The target is a VOC domain-containing protein.

Target sequence: MTPRIDAVGLVVSDMAASVAFYRRLGLAFPEGAESEPHCEAGLPGGMRLLLDTEATVRSFHAGWRPPTGGYRTGLAFRCDSPAEVDATYAELVEAGHHGELKPWDAFWGQRYAVVHDPDGNGVDLFAPLAQ

Starting binder sequence: MSPEEERAKGERMARELLFNMIEHGVPPSDDVANQFRAMLRDEGFTERGIEEVIEELFARFRAWEEREARRR

Predicted complex (target, then binder):
Amino acid sequence: MTPRIDAVGLVVSDMAASVAFYRRLGLAFPEGAESEPHCEAGLPGGMRLLLDTEATVRSFHAGWRPPTGGYRTGLAFRCDSPAEVDATYAELVEAGHHGELKPWDAFWGQRYAVVHDPDGNGVDLFAPLAQ
Amino acid sequence: MSPEEERAKGERMARELLFNMIEHGVPPSDDVANQFRAMLRDEGFTERGIEEVIEELFARFRAWEEREARRR
Repeated sequence: MTPRIDAVGLVVSDMAASVAFYRRLGLAFPEGAESEPHCEAGLPGGMRLLLDTEATVRSFHAGWRPPTGGYRTGLAFRCDSPAEVDATYAELVEAGHHGELKPWDAFWGQRYAVVHDPDGNGVDLFAPLAQ
Repeated sequence: MSPEEERAKGERMARELLFNMIEHGVPPSDDVANQFRAMLRDEGFTERGIEEVIEELFARFRAWEEREARRR
């Protein structure tokens, strides 16, 4: 029997901020998730995004610290259109999130932008330019 | 953008651009460089900062190509 991927987890410094950020990207969290030490949102394909507070992780591992080696993973959200990339980027920046790269027509065929989530993780927003 | 911020953002941009060049099969070229220059200028980079990002990016791409060629 081969293992199957089931979920991706993030450790968050501020659950309310992270829930708000990912809701703007279309993820559905239960009502009240903002104040919980753990919550989940469904992802396409039956996977889940798990959010755990730093305190929750430390309750299992008192010496917990971020993984070594810097950024080794990222999240990418496909939008339905180039216009949606622009609108989503603008909404996130207007809400106070860091815009790392403004939307542009990348030569590899995508409208492409980068924002940061509340913990500084890079989040890509993209859509195909040609359909 | 401060010089410190420009340097830090330049490092992040070089990594992002390198990843996308490799993933999408886009080799270095004058056309690619000019498109990157335009984008970086719009992001508020100085001309010196832009050239530093482009030089580092293409150097990293060539290093990656060399390693891949040895693996065949």

All structures and effects on binding described here come from computational prediction, not from laboratory measurement.

The first variant changes the binder from K to R at position 9, in helix 1, and V to I at position 26, in the loop. K9 rests against target E100 and hydrogen bonds to its backbone, while V26 touches target F107. In the model, the pair leaves the binder about as sticky as before, so the starting design remains the baseline. R9 keeps only the hydrogen bond and I26 additionally reaches target W108, so small gains and losses may cancel.

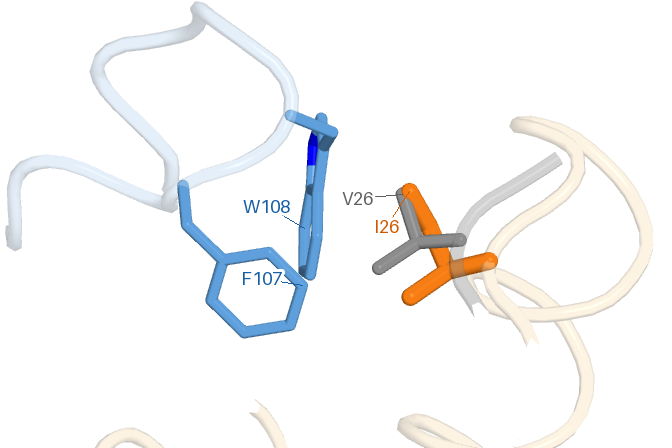
V to I at position 26 is shown beside target F107 and W108, with the old side chain gray, the new one orange and target residues blue. These views use one predicted model apiece and draw its polar contacts as dashes; the description keeps to bonds found in a majority of the models.

Next come M to L at position 13, in helix 1, and F to I at position 36, in helix 2. M13 touches target E100 and L101, and F36 meets target W104 and F107. This seems to help predicted binding greatly, and the variant becomes the baseline. L13 retains only L101 and I36 only F107, but binder L17 now reaches W104 and F107, and binder V26 reaches target W108. A smaller residue at 36 may let its neighbors settle against these rings, although neither mutation is tested alone.

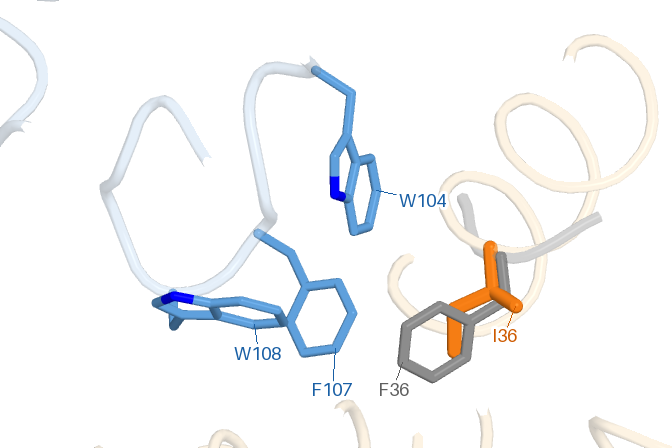
F to I at position 36 is shown with target W104, F107 and W108.

R to F at position 15 replaces a helix 1 residue that grazes target Y71, and I to Y at position 36 alters a contact with target F107. The variant is expected to bind far more weakly than the baseline. F15 stays marginal, while Y36 touches target W104 and F107, and binder L17 loses both of those and target W108. As with the original phenylalanine, a ring at 36 appears to keep L17 off the target.

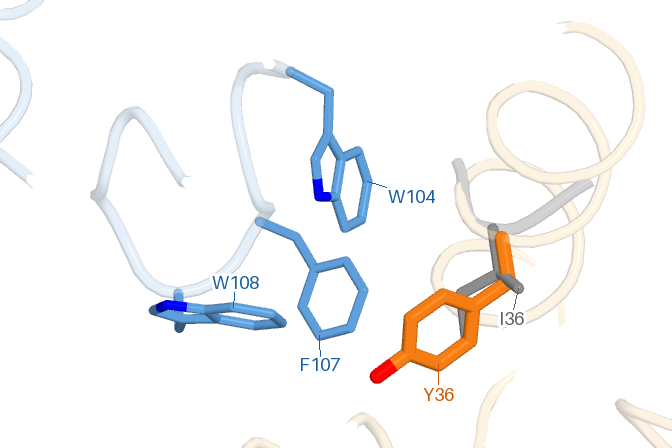
I to Y at position 36 is shown with target W104, F107 and W108.

Within helix 1, R to H at position 15 is paired with E to M at position 16. R15 skims target Y71, while E16 hydrogen bonds to target Y71 and Y112 near the like charge of target D124. The modelled binder is about as sticky as the baseline, which stays. H15 has no lasting contact, M16 lies against target W108 and Y112, and binder R12 gains Y71. Nonpolar contact may roughly repay the lost hydrogen bonds.

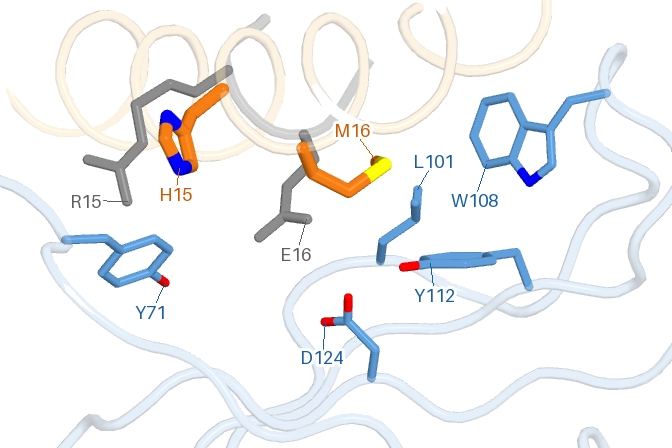
E to M at position 16 and R to H at position 15 appear with target Y71, W108, Y112 and D124.

In helix 2, Q to I at position 35 accompanies M to I at position 39. Q35 touches target F107, and M39 spans target L101 and W104. The pair seems to hurt predicted binding and is dropped. I35 adds W104, but I39 loses L101 and binder L17 loses F107. The shorter, branched isoleucine may lack the reach needed at 39.

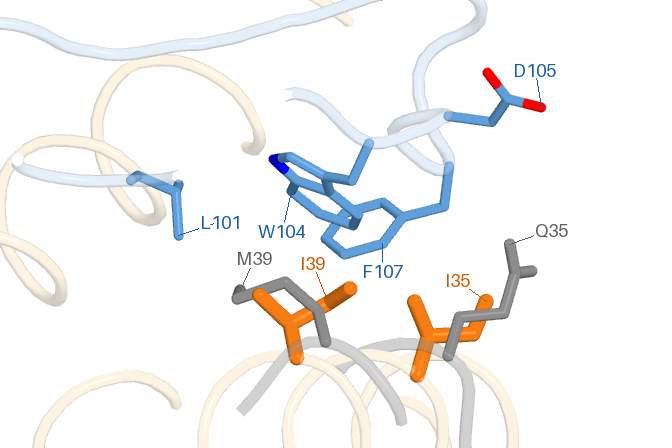
Q to I at position 35 and M to I at position 39 appear with target L101, W104 and F107.

The next variant carries E to R at position 11 and H to F at position 24, both in helix 1. E11 has no stable partner, and H24 leans on target W108. Binding is expected to be on par with the baseline, so neither is kept. R11 also stays clear of the target, and F24 adds target Q110 to the W108 contact, apparently too little to matter here.

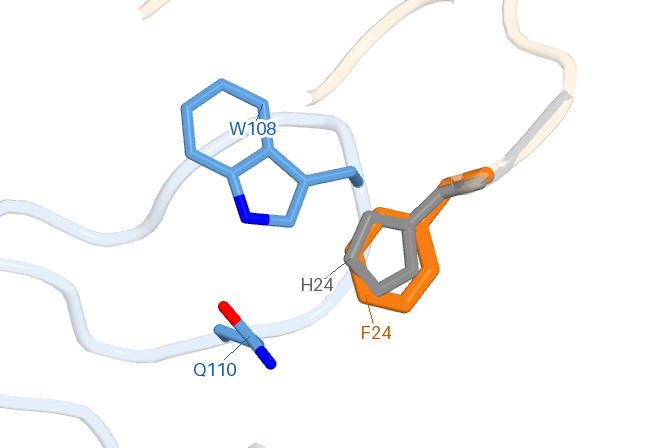
H to F at position 24 is shown with target W108 and Q110.

L to G at position 17, in helix 1, comes with E to Q at position 43, in helix 2. L17 touches target W104, F107 and W108, while E43 meets target L101 and K102 and hydrogen bonds to the K102 backbone. In the model, these mutations make the binder far less sticky. It cannot be placed reliably, so there are no new contacts to interpret. Glycine removes a central hydrophobic side chain and tends to destabilize helices, a plausible cause, though the lost charge at 43 could contribute.

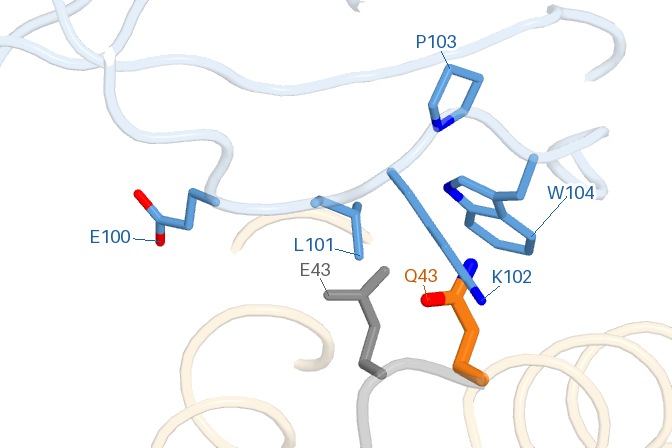
E to Q at position 43 is shown with target residues E100 through W104.

L to M at position 13 is now combined with E to M at position 16. L13 touches target L101, and E16 hydrogen bonds to target Y71 and Y112, close to target D124. The combination seems to help predicted binding and becomes the baseline. M13 covers target E100 as well as L101, and M16 sits against target W108 and Y112 with no charge to repel D124. Because M16 was neutral alongside H15, the gain may come from M13 or from both methionines together. It also suggests that I36 drove the earlier large improvement.

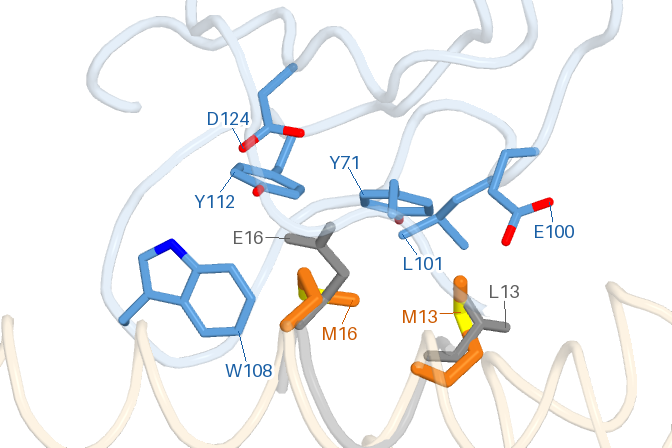
E to M at position 16 and L to M at position 13 appear with target E100, L101, W108, Y112 and D124.

Two helix 1 mutations follow, R to K at position 12 and M to L at position 21. R12 forms a salt bridge with target E100, and M21 touches target F107. Predicted binding is far weaker than the baseline's. Both replacements keep those interactions, yet binder M13, L17 and Q35 lose target E100, W108 and F107, respectively. The binder may have shifted, but the contacts do not clearly explain so large a drop.

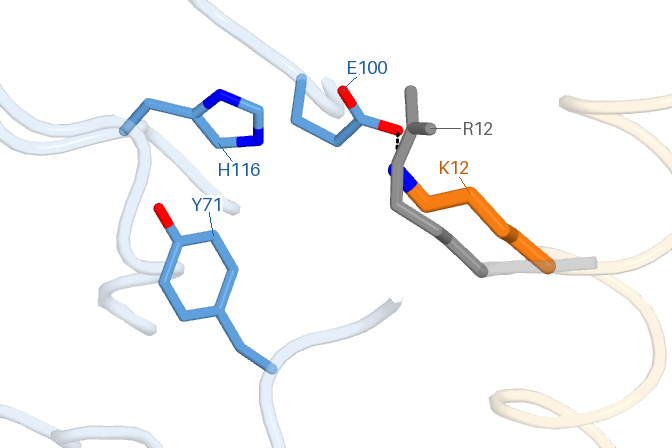
R to K at position 12 is shown with target Y71, E100 and H116.

M to Y at position 39 and D to E at position 42 both lie in helix 2. M39 contacts target L101 and W104, while D42 holds target K102 through a salt bridge and a backbone hydrogen bond. The modelled binder becomes far less sticky. Y39 keeps both partners and adds a hydrogen bond to the K102 backbone, but E42 makes no sustained contact and binder E43 loses L101. Either larger side chain could disturb the fit around K102.

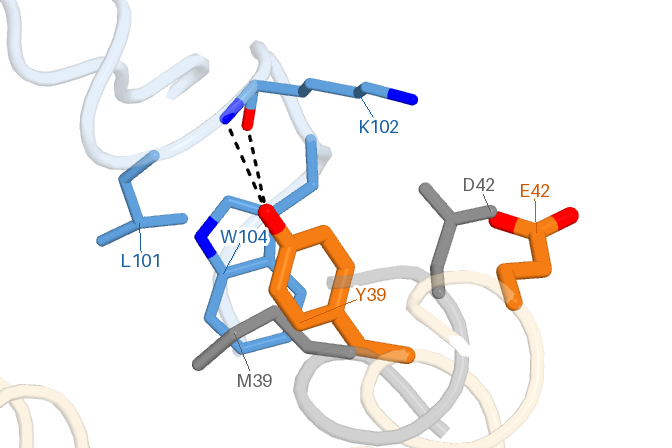
M to Y at position 39 and D to E at position 42 appear with target L101, K102 and W104.

L to A at position 17 is tried with V to R at position 26. Both original residues touch target F107 and W108, and L17 also reaches target W104. This seems to hurt computed binding. A17 falls out of contact, while R26 keeps F107 and hydrogen bonds to its backbone but gives up W108. Together with the glycine variant, this suggests that position 17 needs enough nonpolar bulk to reach the rings.

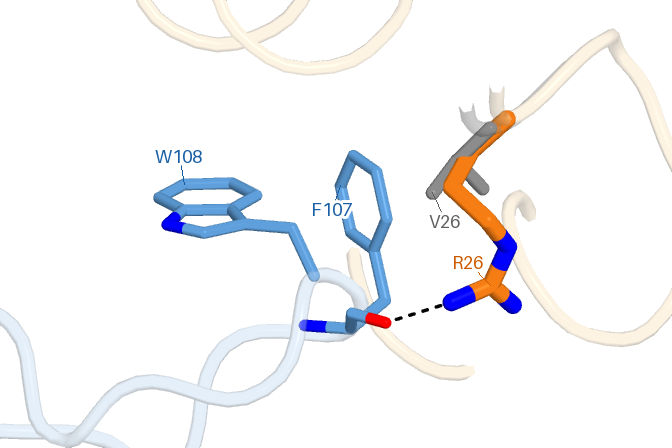
V to R at position 26 is shown with target F107 and W108.

M to Y at position 16 and N to L at position 20 sit a turn apart in helix 1. M16 touches target W108 and Y112, and N20 touches W108. The variant is expected to bind far more weakly than the baseline. No dependable bound arrangement emerges, so crowding near W108 by the larger side chains is only a guess.

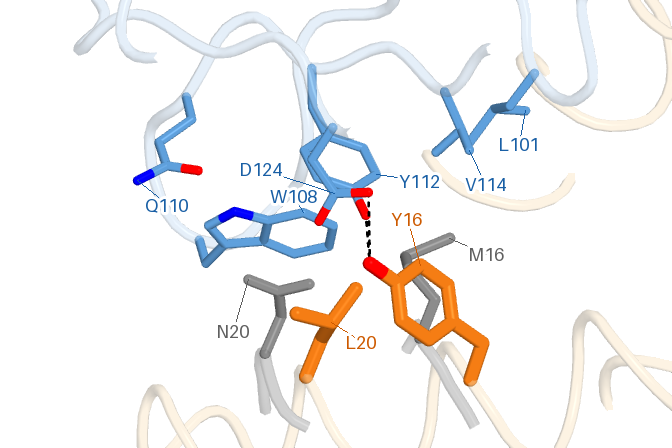
M to Y at position 16 and N to L at position 20 appear with target W108, Q110, Y112 and V114.

R to K at position 12 returns, now with V to E at position 32 in helix 2. R12 pairs with target E100, and V32 rests on target F107. In the model, the binder is far less sticky. K12 only brushes E100, and although E32 still meets F107, binder L17 and Q35 lose it. A carboxylate probably suits this nonpolar patch poorly. Both K12 variants fare badly, which casts suspicion on lysine without isolating it.

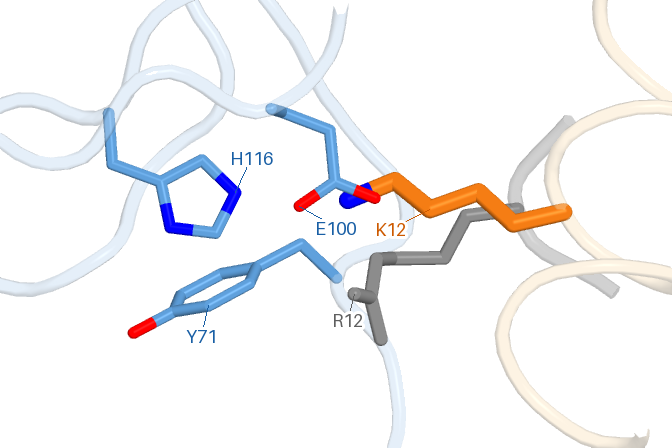
R to K at position 12 is drawn beside target Y71, E100 and H116.

F to R at position 19, in helix 1, is joined by H to F at position 24. F19 has no consistent contact, and H24 touches target W108. The pair seems to help predicted binding, and both enter the baseline. R19 forms a salt bridge with target D124 and a hydrogen bond to target Y112, while F24 meets target W108 and Q110. Since F24 made the same contacts in an earlier neutral variant, the new charge pairing is the likelier source of the gain.

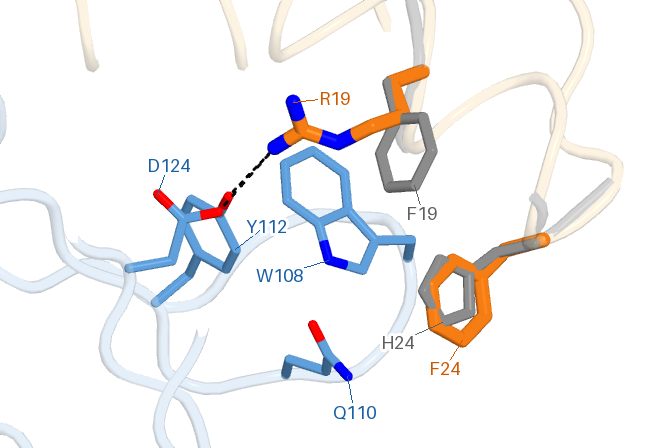
H to F at position 24 and F to R at position 19 appear with target W108, Q110, Y112 and D124.

Another variant has K to W at position 9 and N to Y at position 20. K9 lies along target E100 and bonds to its backbone, and N20 touches target W108. Expected binding is far weaker than the baseline's. Y20 adds contact and a hydrogen bond with target Y112, but binder M16 loses W108. W9 hardly reaches E100, and binder R12 and M13 lose their hold on it. The bulky rings may displace helix 1.

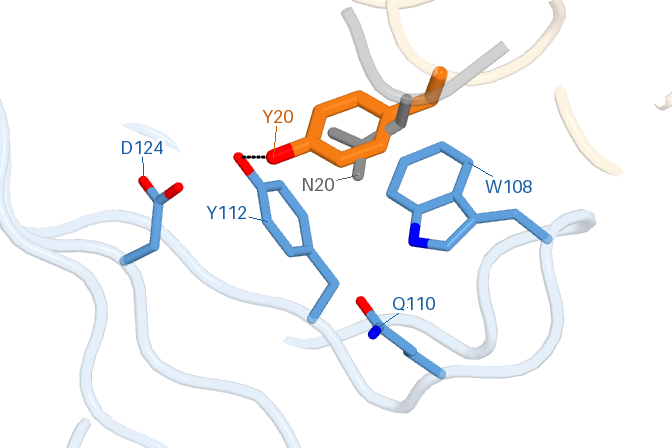
N to Y at position 20 is shown with target W108, Q110, Y112 and D124.

N to F at position 20 and Q to V at position 35 replace residues touching target W108 and F107, respectively. They make the modelled binder less sticky. F20 adds target Y112, and V35 trades F107 for target W104. Binder M16 again loses W108, while binder K9 and M13 no longer rest against target E100. The repeated pattern suggests that a ring at 20 gains contact at its neighbors' expense.

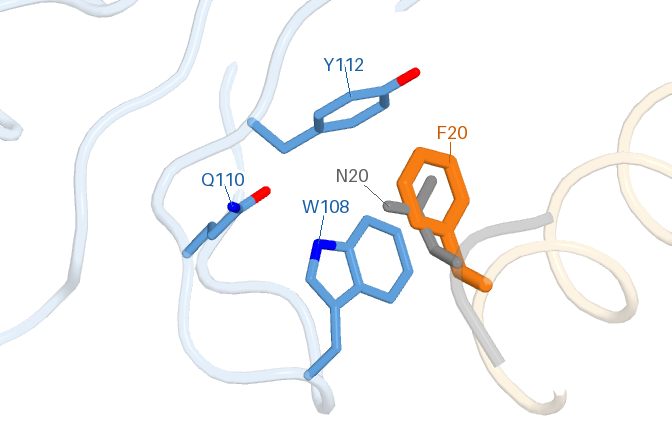
N to F at position 20 is shown with target W108, Q110 and Y112.

F to M at position 24 is paired with E to K at position 43. F24 contacts target W108 and Q110, while E43 touches target L101 and bonds to the backbone of target K102. This seems to hurt predicted binding severely. M24 keeps only W108, and K43 bonds to the backbone of target E100 instead. Binder K9 loses E100, and binder D42 loses its backbone hydrogen bond with K102. A positive charge near K102 may rearrange this polar edge, though M24 could share the blame.

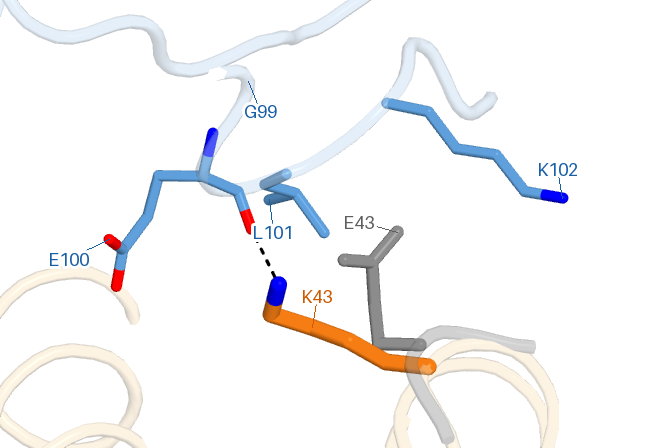
E to K at position 43 is shown with target G99, E100, L101 and K102.

R to L at position 12 comes with M to H at position 13. R12 touches target Y71 and forms a salt bridge with target E100, and M13 covers target E100 and L101. The variant is expected to bind more weakly than the baseline. H13 keeps both contacts, but L12 only skims its partners and binder K9 loses E100. Leucine cannot pair with a carboxylate, which plausibly loosens this end of helix 1.

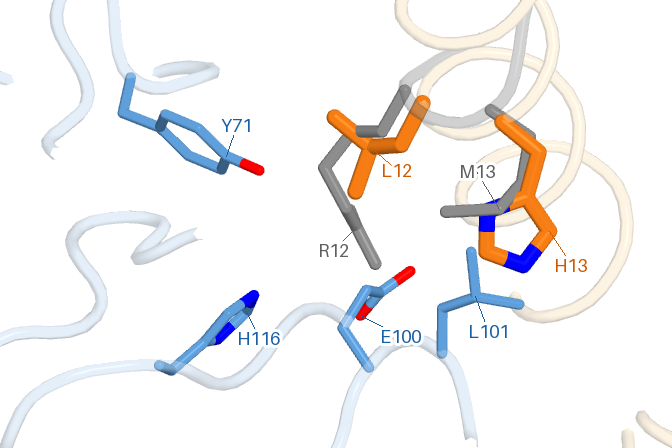
M to H at position 13 and R to L at position 12 appear with target Y71, E100, L101 and H116.

The best design overall carries E to M at position 16, F to R at position 19, H to F at position 24 and F to I at position 36, with the original methionine restored at 13. It is predicted to bind far better than the start, and its interface is modelled with confidence.

Final binder sequence: MSPEEERAKGERMARMLLRNMIEFGVPPSDDVANQIRAMLRDEGFTERGIEEVIEELFARFRAWEEREARRR

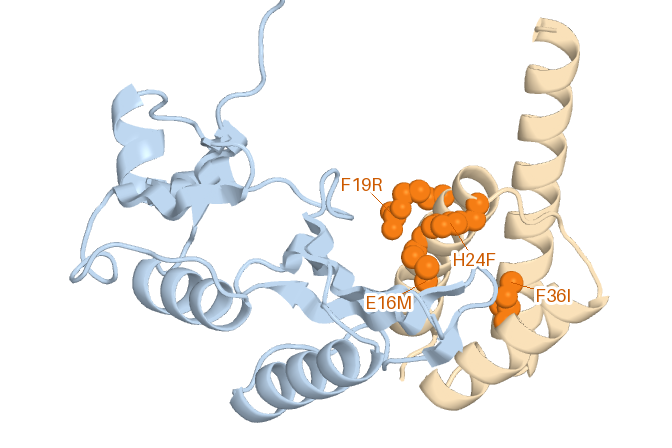
The whole final complex is shown with the target pale blue, the binder pale orange and the side chains that differ from the start as orange spheres.

The predictions favor a closely fitted nonpolar surface against target W104, F107 and W108. Binder L17 reaches all these rings, apparently helped by a compact aliphatic residue at 36, and M21, F24, V26, V32 and Q35 surround the patch. Flexible methionines suit positions 13 and 39, beside target L101, and position 16, against target W108 and Y112.

Around that core, they favor matched polar partners: binder K9 and R12 for target E100, binder R19 for target D124 and Y112, and binder D42 and E43 for target K102. They disfavor aromatic rings at 20 or 36, very small residues at 17, an acid at 32, a positive charge at 43, and replacing R12 or D42, even conservatively. Because the mutations come in pairs, these preferences are inferences. Throughout, an added contact tends not to improve predicted binding when neighboring residues lose theirs.